# Side-chain swaps in a minibinder against nitrate reductase

Target, nitrate reductase: MLAGLLDRFRRPKPDPEDVARVRGWVVAALGLGEGDHVTISEIECADPACPGLETVVLVMRAGEKTRAVKIAGSLVTITQPMVAKSFTG

Starting binder: SVIFKDIEIEEKIVDGVSLTVFRVKVSRSEISSNKADLVVEAWKLILKYLGLSEDDGDLIDEIDIRMYRDKNGIYYLLAATPKGPIAIELKPN

Predicted complex (target, then binder):
Amino acid sequence: MLAGLLDRFRRPKPDPEDVARVRGWVVAALGLGEGDHVTISEIECADPACPGLETVVLVMRAGEKTRAVKIAGSLVTITQPMVAKSFTG
Amino acid sequence: SVIFKDIEIEEKIVDGVSLTVFRVKVSRSEISSNKADLVVEAWKLILKYLGLSEDDGDLIDEIDIRMYRDKNGIYYLLAATPKGPIAIELKPN
Repeated sequence: MLAGLLDRFRRPKPDPEDVARVRGWVVAALGLGEGDHVTISEIECADPACPGLETVVLVMRAGEKTRAVKIAGSLVTITQPMVAKSFTG
Repeated sequence: SVIFKDIEIEEKIVDGVSLTVFRVKVSRSEISSNKADLVVEAWKLILKYLGLSEDDGDLIDEIDIRMYRDKNGIYYLLAATPKGPIAIELKPN
């Protein structure tokens, strides 16, 4: 119910250092500049066969459609090669 | 791509906290297989509701979207925004 929903908002946010680390790798991988933005979110898998977290990276480049890239795993498990692979394309 | 249909907006007070709830229709297959696109559509809906554009960089960087499935199997996209909590309830089509 809605009361349990509010508790989800009070759970600790990801460690800012982990967010900044992954953001930095995304910026470097795409050569992002001052007018560009990156948002990083963790989501719970909706499928019972996937009982973990996934990381969604939104990339907002000026004049382009917002791009979303999913990286398997929680934020703390993401490595620089994983980010580089997710954006080579 | 994901499309939110029949968007309804409701303001509720839960345990003394004002919560904005969007109820949207979206296909069941999109919920299970297009989570990244769901986050994009939620992002656009939230920005529009807050009167923000994609050029509002600092505020955009402060919006954190999470997906949550409650004990009844209802899916929510949750955003803790600088202007308050927002929940987007996903209704299967």

All structures and binding outcomes here are computed predictions, not measurements.

## A36V+Y68R

What do A36V in the binder's helix 2 and Y68R in strand 3 do?

Predicted affinity stays about level. Neither design settles convincingly on the target, so there are no contacts to compare. The start remains the baseline.

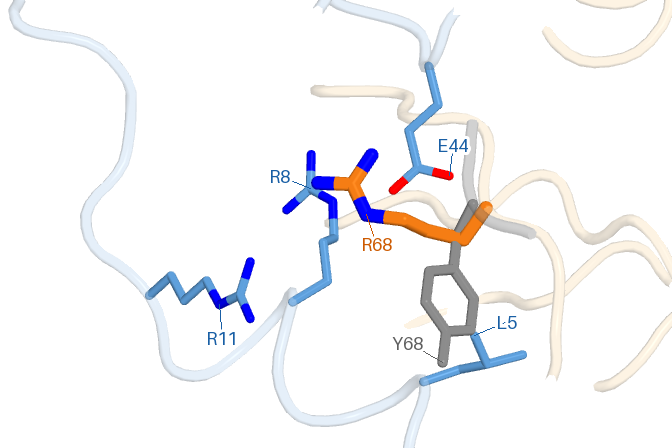
Y68R, old side chain gray and new orange, with target L5, R8, R11 and E44 in blue. Each close-up shows one of several predicted models, with close polar atoms joined by dashes; only those that persist from model to model count as bonds in the text.

## D70N

Does removing a charge from strand 3 with D70N matter?

Predicted binding is essentially unchanged. The binder still has no reliable placement, and the swap is dropped.

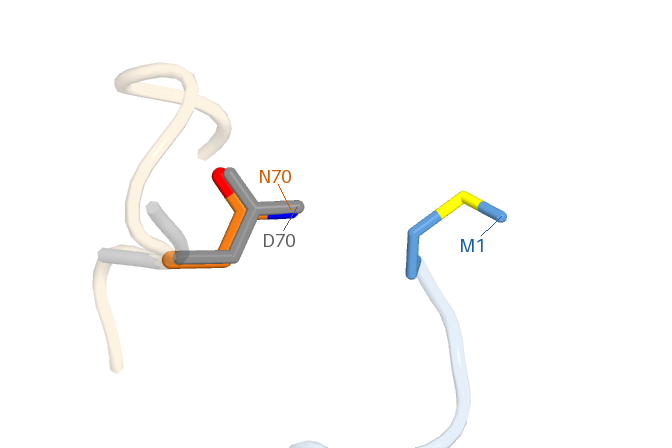
D70N with target M1.

## W43Q+D61N

What about W43Q in helix 2 with D61N in helix 3?

This variant is predicted to bind better and becomes the baseline. A defined interface appears, in which Q43 hydrogen-bonds to target T39 and rests against L58, while N61 only grazes the target. A slimmer, polar side chain may suit position 43, but either swap could be responsible.

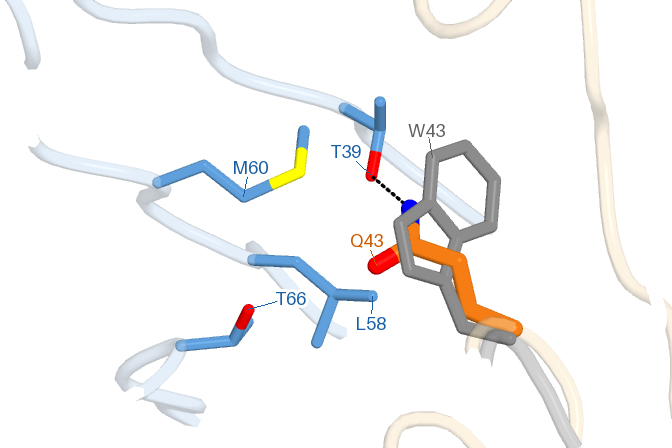
W43Q with target T39, L58, M60 and T66.

## D64F+L78I

How do D64F in a loop and L78I in strand 4 fare?

Predicted affinity rises, and both are kept. Where aspartate hardly reaches the target, F64 lies against P14, I40, S41 and E42, plausibly burying nonpolar surface and removing a charge near that glutamate. I78 keeps target L5 and F9 but loses R8. Their separate shares are unknown.

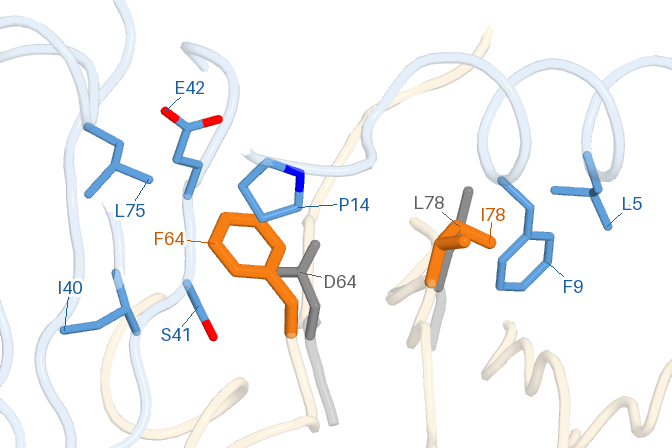
D64F+L78I with target L5, F9, P14, I40, S41, E42 and L75.

## F64Y+A87G

What if that loop takes F64Y while strand 5 takes A87G?

The result is a predicted loss, so the baseline stays. Y64 hydrogen-bonds to target E42 but leaves I40, and G87 gives up alanine's contact with target F9. The binder shifts, its strand 1 losing target L2 and L6. The added hydroxyl, the flexible glycine or both may be to blame.

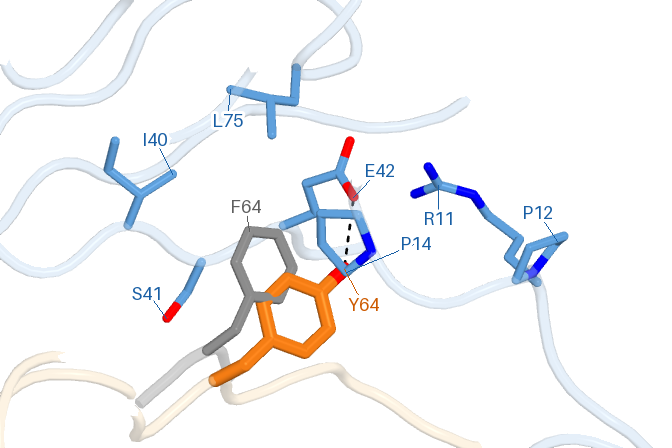
F64Y with target P14, I40, S41 and E42.

## D15Q+V40R+Y76F

What follows from D15Q in a loop, V40R in helix 2 and Y76F in strand 4?

Predicted affinity falls sharply, and the variant, no longer reliably docked, is discarded. In the baseline, D15 skims target R10, V40 sits against L58 and T66, and Y76 meets L5. A long, charged arginine may fit poorly in valine's place, though it is not tested alone.

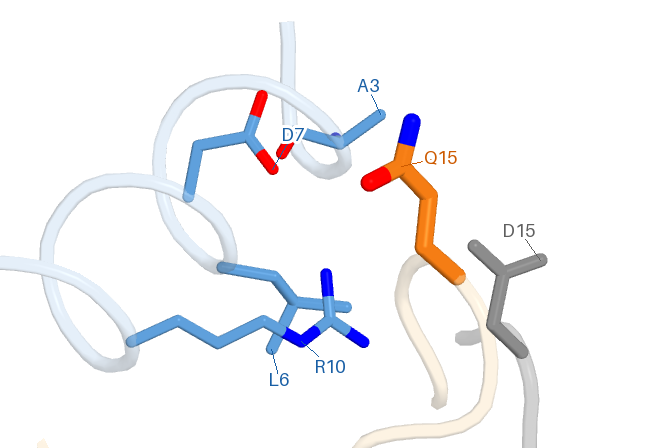
D15Q overlaid on the baseline pose, with target A3, L6, D7 and R10.

## V14A+Q43K

How does the binder respond to V14A in strand 1 and Q43K in helix 2?

It is predicted to bind far worse, with no trustworthy placement, and neither swap stays. Alanine probably cannot cover target L2 and L6 as valine does. Lysine replaces the amide bonded to target T39 and may put a charge against nonpolar L58.

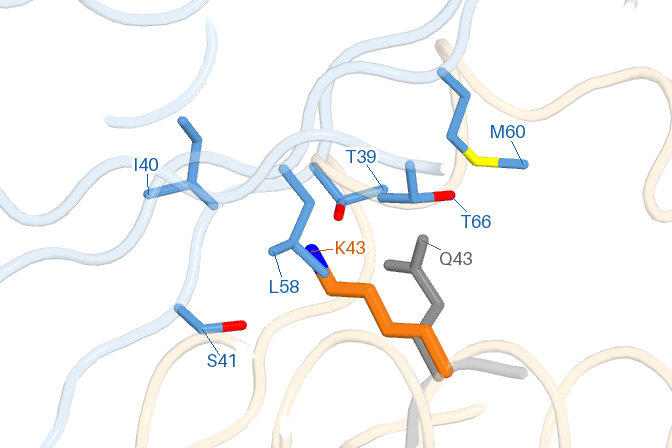
Q43K overlaid on the baseline pose, with target T39, L58 and M60.

## K35Q+G57K+Y75W

What comes of K35Q in helix 2, G57K in helix 3 and Y75W in strand 4?

Together they are expected to enhance affinity and are carried forward. Q35 retains lysine's contact with target I43. K57 and W75 press against target H37 and A46 respectively, which their predecessors only brush, so greater reach may help.

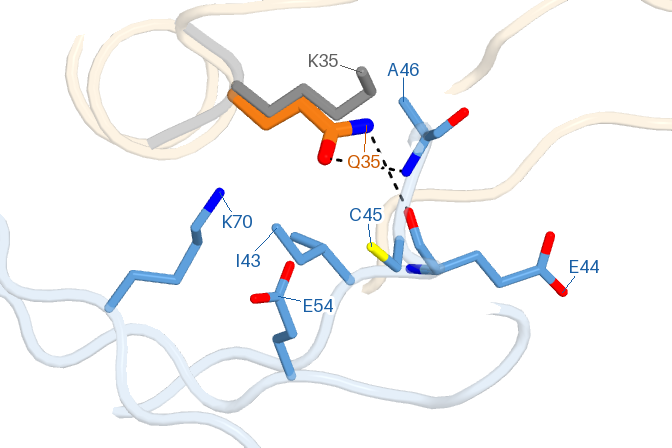
K35Q with target I43, E44, C45 and A46.

## Y68F

Does Y68F, deleting a hydroxyl in strand 3, make a difference?

It brings a predicted gain and joins the baseline. Either ring contacts target L5, R8 and E44. Elsewhere, binder Q35 picks up target C45 and A46, and binder A36 regains target K70, suggesting that the binder seats more closely.

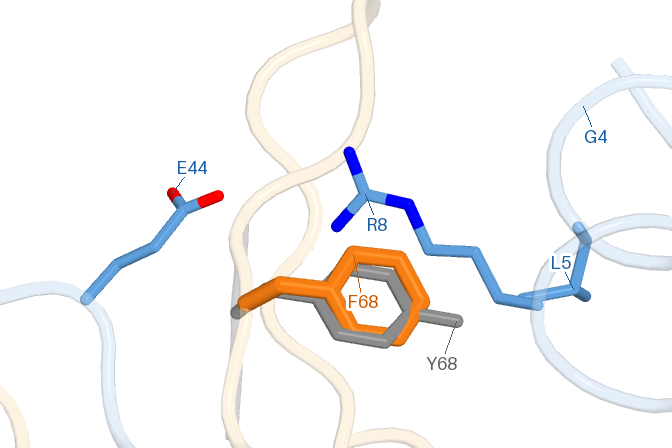
Y68F with target G4, L5, R8 and E44.

## L19V+E54A+P85S

Where do L19V in strand 2, E54A in a loop and P85S in strand 5 lead?

They are predicted to strengthen binding and form the new baseline. V19 stays on target F9, which S85 now meets more fully than proline. A54 keeps the backbone hydrogen bond to target H37, which needs no glutamate side chain. A better fit around F9 is one possible reason.

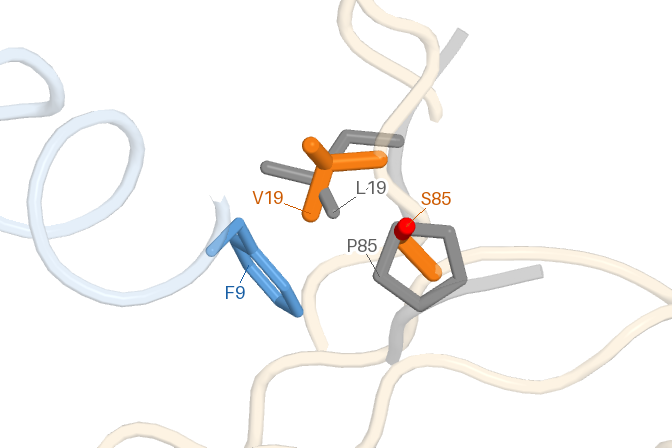
L19V+P85S with target F9.

## R69K

What does R69K change in strand 3?

Predicted affinity holds steady, and R69 stays. Both residues hydrogen-bond to target E44 through their backbone, which probably explains the tolerance.

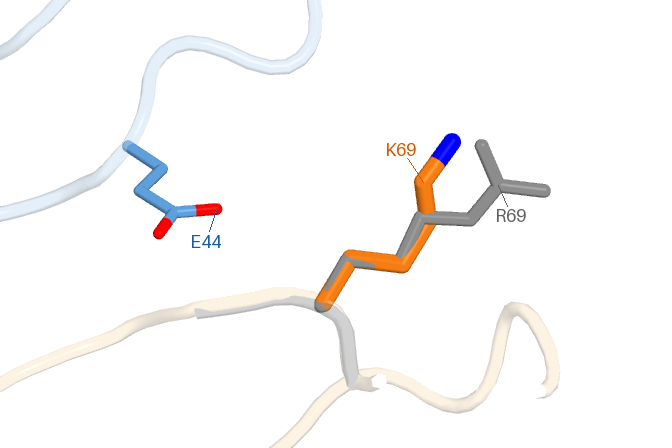
R69K with target E44.

## S32N+Q43E

How about S32N in helix 1 with Q43E in helix 2?

The pair is expected to reduce affinity and is dropped. Position 32 remains peripheral, and E43 keeps glutamine's contacts with target T39, L58 and M60. Partly burying a charge may be costly. Elsewhere, F64 loses target L75, and R69 its backbone bond to target E44.

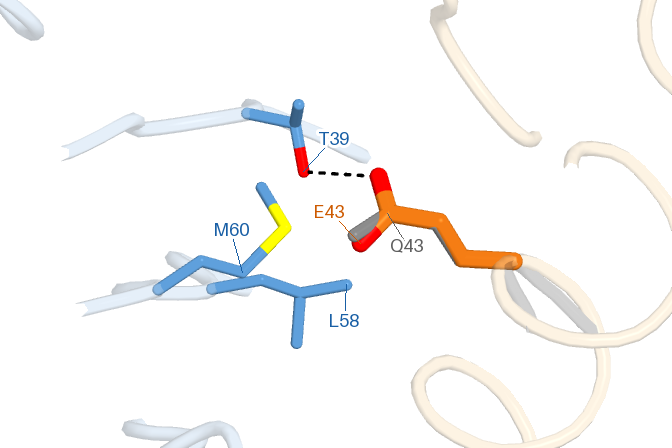
Q43E with target T39, L58 and M60.

## I60F

What happens when I60F puts a ring on helix 3?

Predicted binding scarcely moves, so I60 remains. Phenylalanine adds target T39 and M60 to the existing H37 contact, showing that wider contact need not bring a predicted gain.

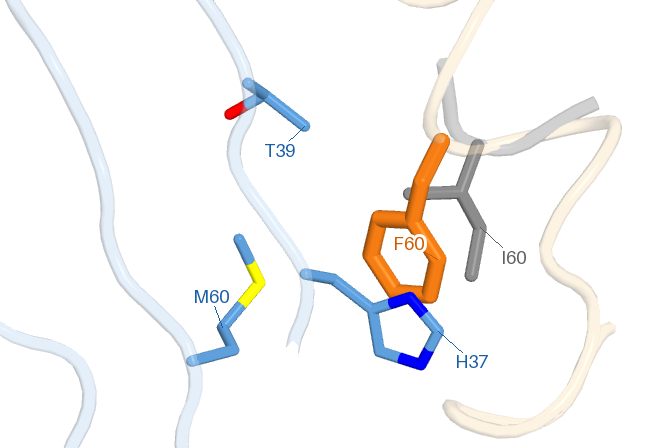
I60F with target H37, T39 and M60.

## V40I+F64I+F68K

What is the effect of V40I in helix 2, F64I in a loop and F68K in strand 3?

Predicted affinity falls, and the baseline stands. I40 adds target A68, but I64 holds only target P14 and V19, losing I40, S41, E42 and L75. K68 leaves target L5 and approaches the likewise positive R11. Lost packing and repulsion could both contribute.

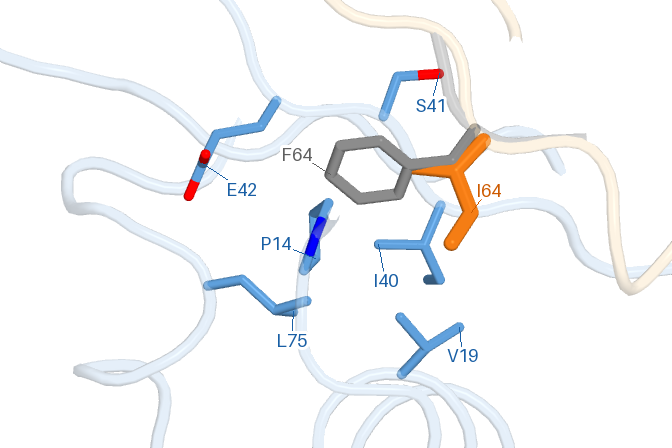
F64I with target P14, V19, I40, S41, E42 and L75.

## F64L

How does F64L do on its own?

It is predicted to weaken binding and is set aside. Leucine retains only target P14 from the broad patch under phenylalanine. This loop position apparently needs the ring's size and flat shape as well as its hydrophobicity.

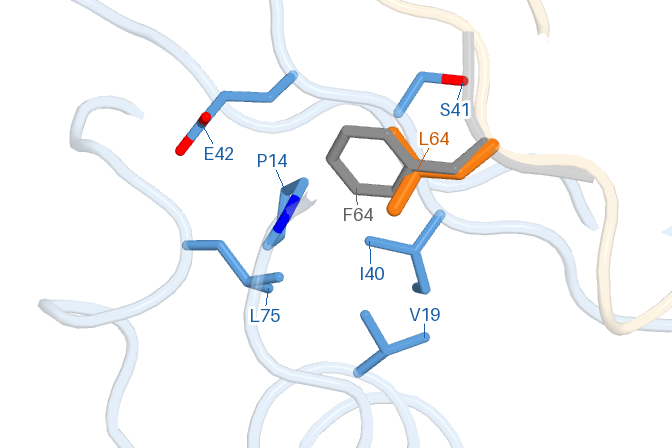
F64L with target P14, V19, I40, S41, E42 and L75.

## I60M+A80R+S85H

What results from I60M in helix 3, A80R in strand 4 and S85H in strand 5?

Predicted affinity is much the same, and none is adopted. R80 gains hydrogen bonds to the backbone of target F9 and R11, while H85 stays on F9. The new methionine trades target H37 for target M60, and binder K57 loses target E34 and H37. These changes may cancel.

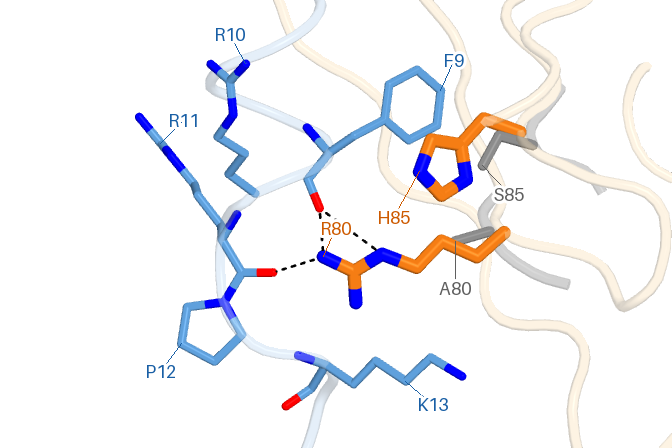
A80R+S85H with target F9, R11 and K13.

## V40A+I63M

Do V40A in helix 2 and I63M in a loop alter the picture?

The prediction is neutral, leaving the baseline in place. A40 keeps target L58 but loses T66, and position 63 stays marginal. New contacts from binder A36 to target V56 and A68 may offset losses here and elsewhere.

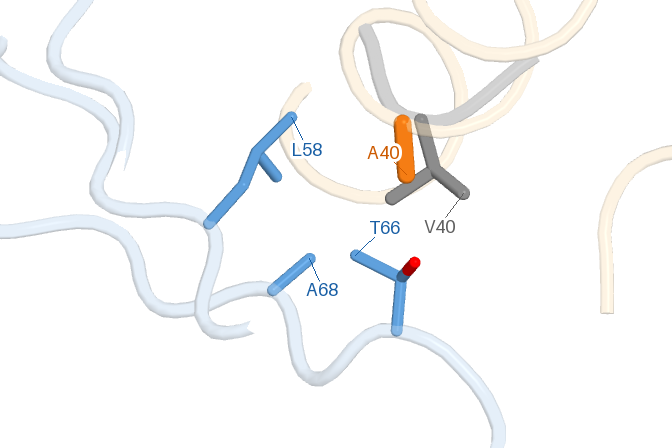
V40A with target L58, T66 and A68.

## V14W+Q43L+F68D

How does a variant with V14W in strand 1, Q43L in helix 2 and F68D in strand 3 compare?

It is predicted to bind worse and is not kept. W14 moves from target L2 and L6 to L5 and R8, and L43 loses the hydrogen bond to target T39. D68 forms a salt bridge with target R11, but abandons L5 and R8 and sits near negative E44. Any of these swaps could carry the cost.

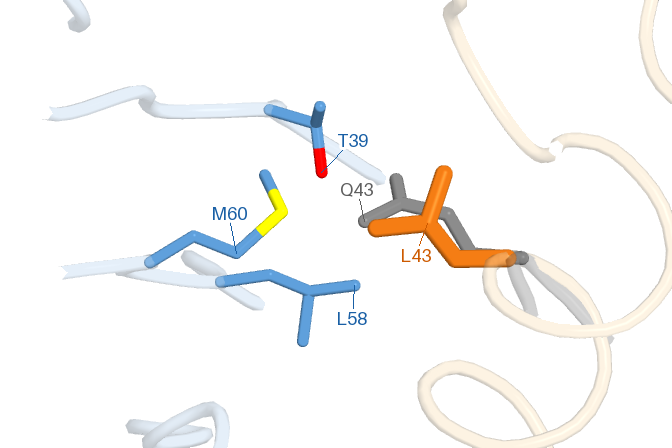
Q43L with target T39, L58 and M60.

## What the predictions favor

The best design carries L19V+K35Q+W43Q+E54A+G57K+D61N+D64F+Y68F+Y75W+L78I+P85S. It has a well-defined modelled interface and is predicted to bind far better than the start.

Final binder: SVIFKDIEIEEKIVDGVSVTVFRVKVSRSEISSNQADLVVEAQKLILKYLGLSADDKDLINEIFIRMFRDKNGIWYLIAATPKGSIAIELKPN

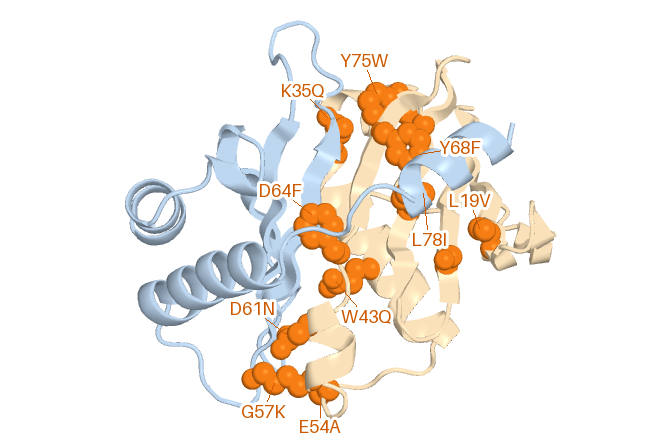
The final complex, target pale blue and binder pale orange, with side chains changed from the start as orange spheres.

The predictions favor a binder whose strand 3 pairs with the backbone of target E42 and E44, supported by phenylalanines at 64 and 68. These have the most direct evidence: F64 outperforms leucine on the patch around target P14 and I40, and F68 outperforms tyrosine beside target L5 and R8.

Combined swaps suggest the rest. Position 43 suits a neutral amide that bonds to target T39, and position 40 a small nonpolar residue against target L58. Compact side chains at 14, 19, 78 and 85 cover the target helix bearing L2, L6 and F9, while Q35 and W75 meet target A46 and K57 meets target H37.

The predictions argue against charges at 40, 43 or 68, leucine at 43, alanine or tryptophan at 14, and aliphatic residues or tyrosine at 64, although most of these appear only alongside other swaps.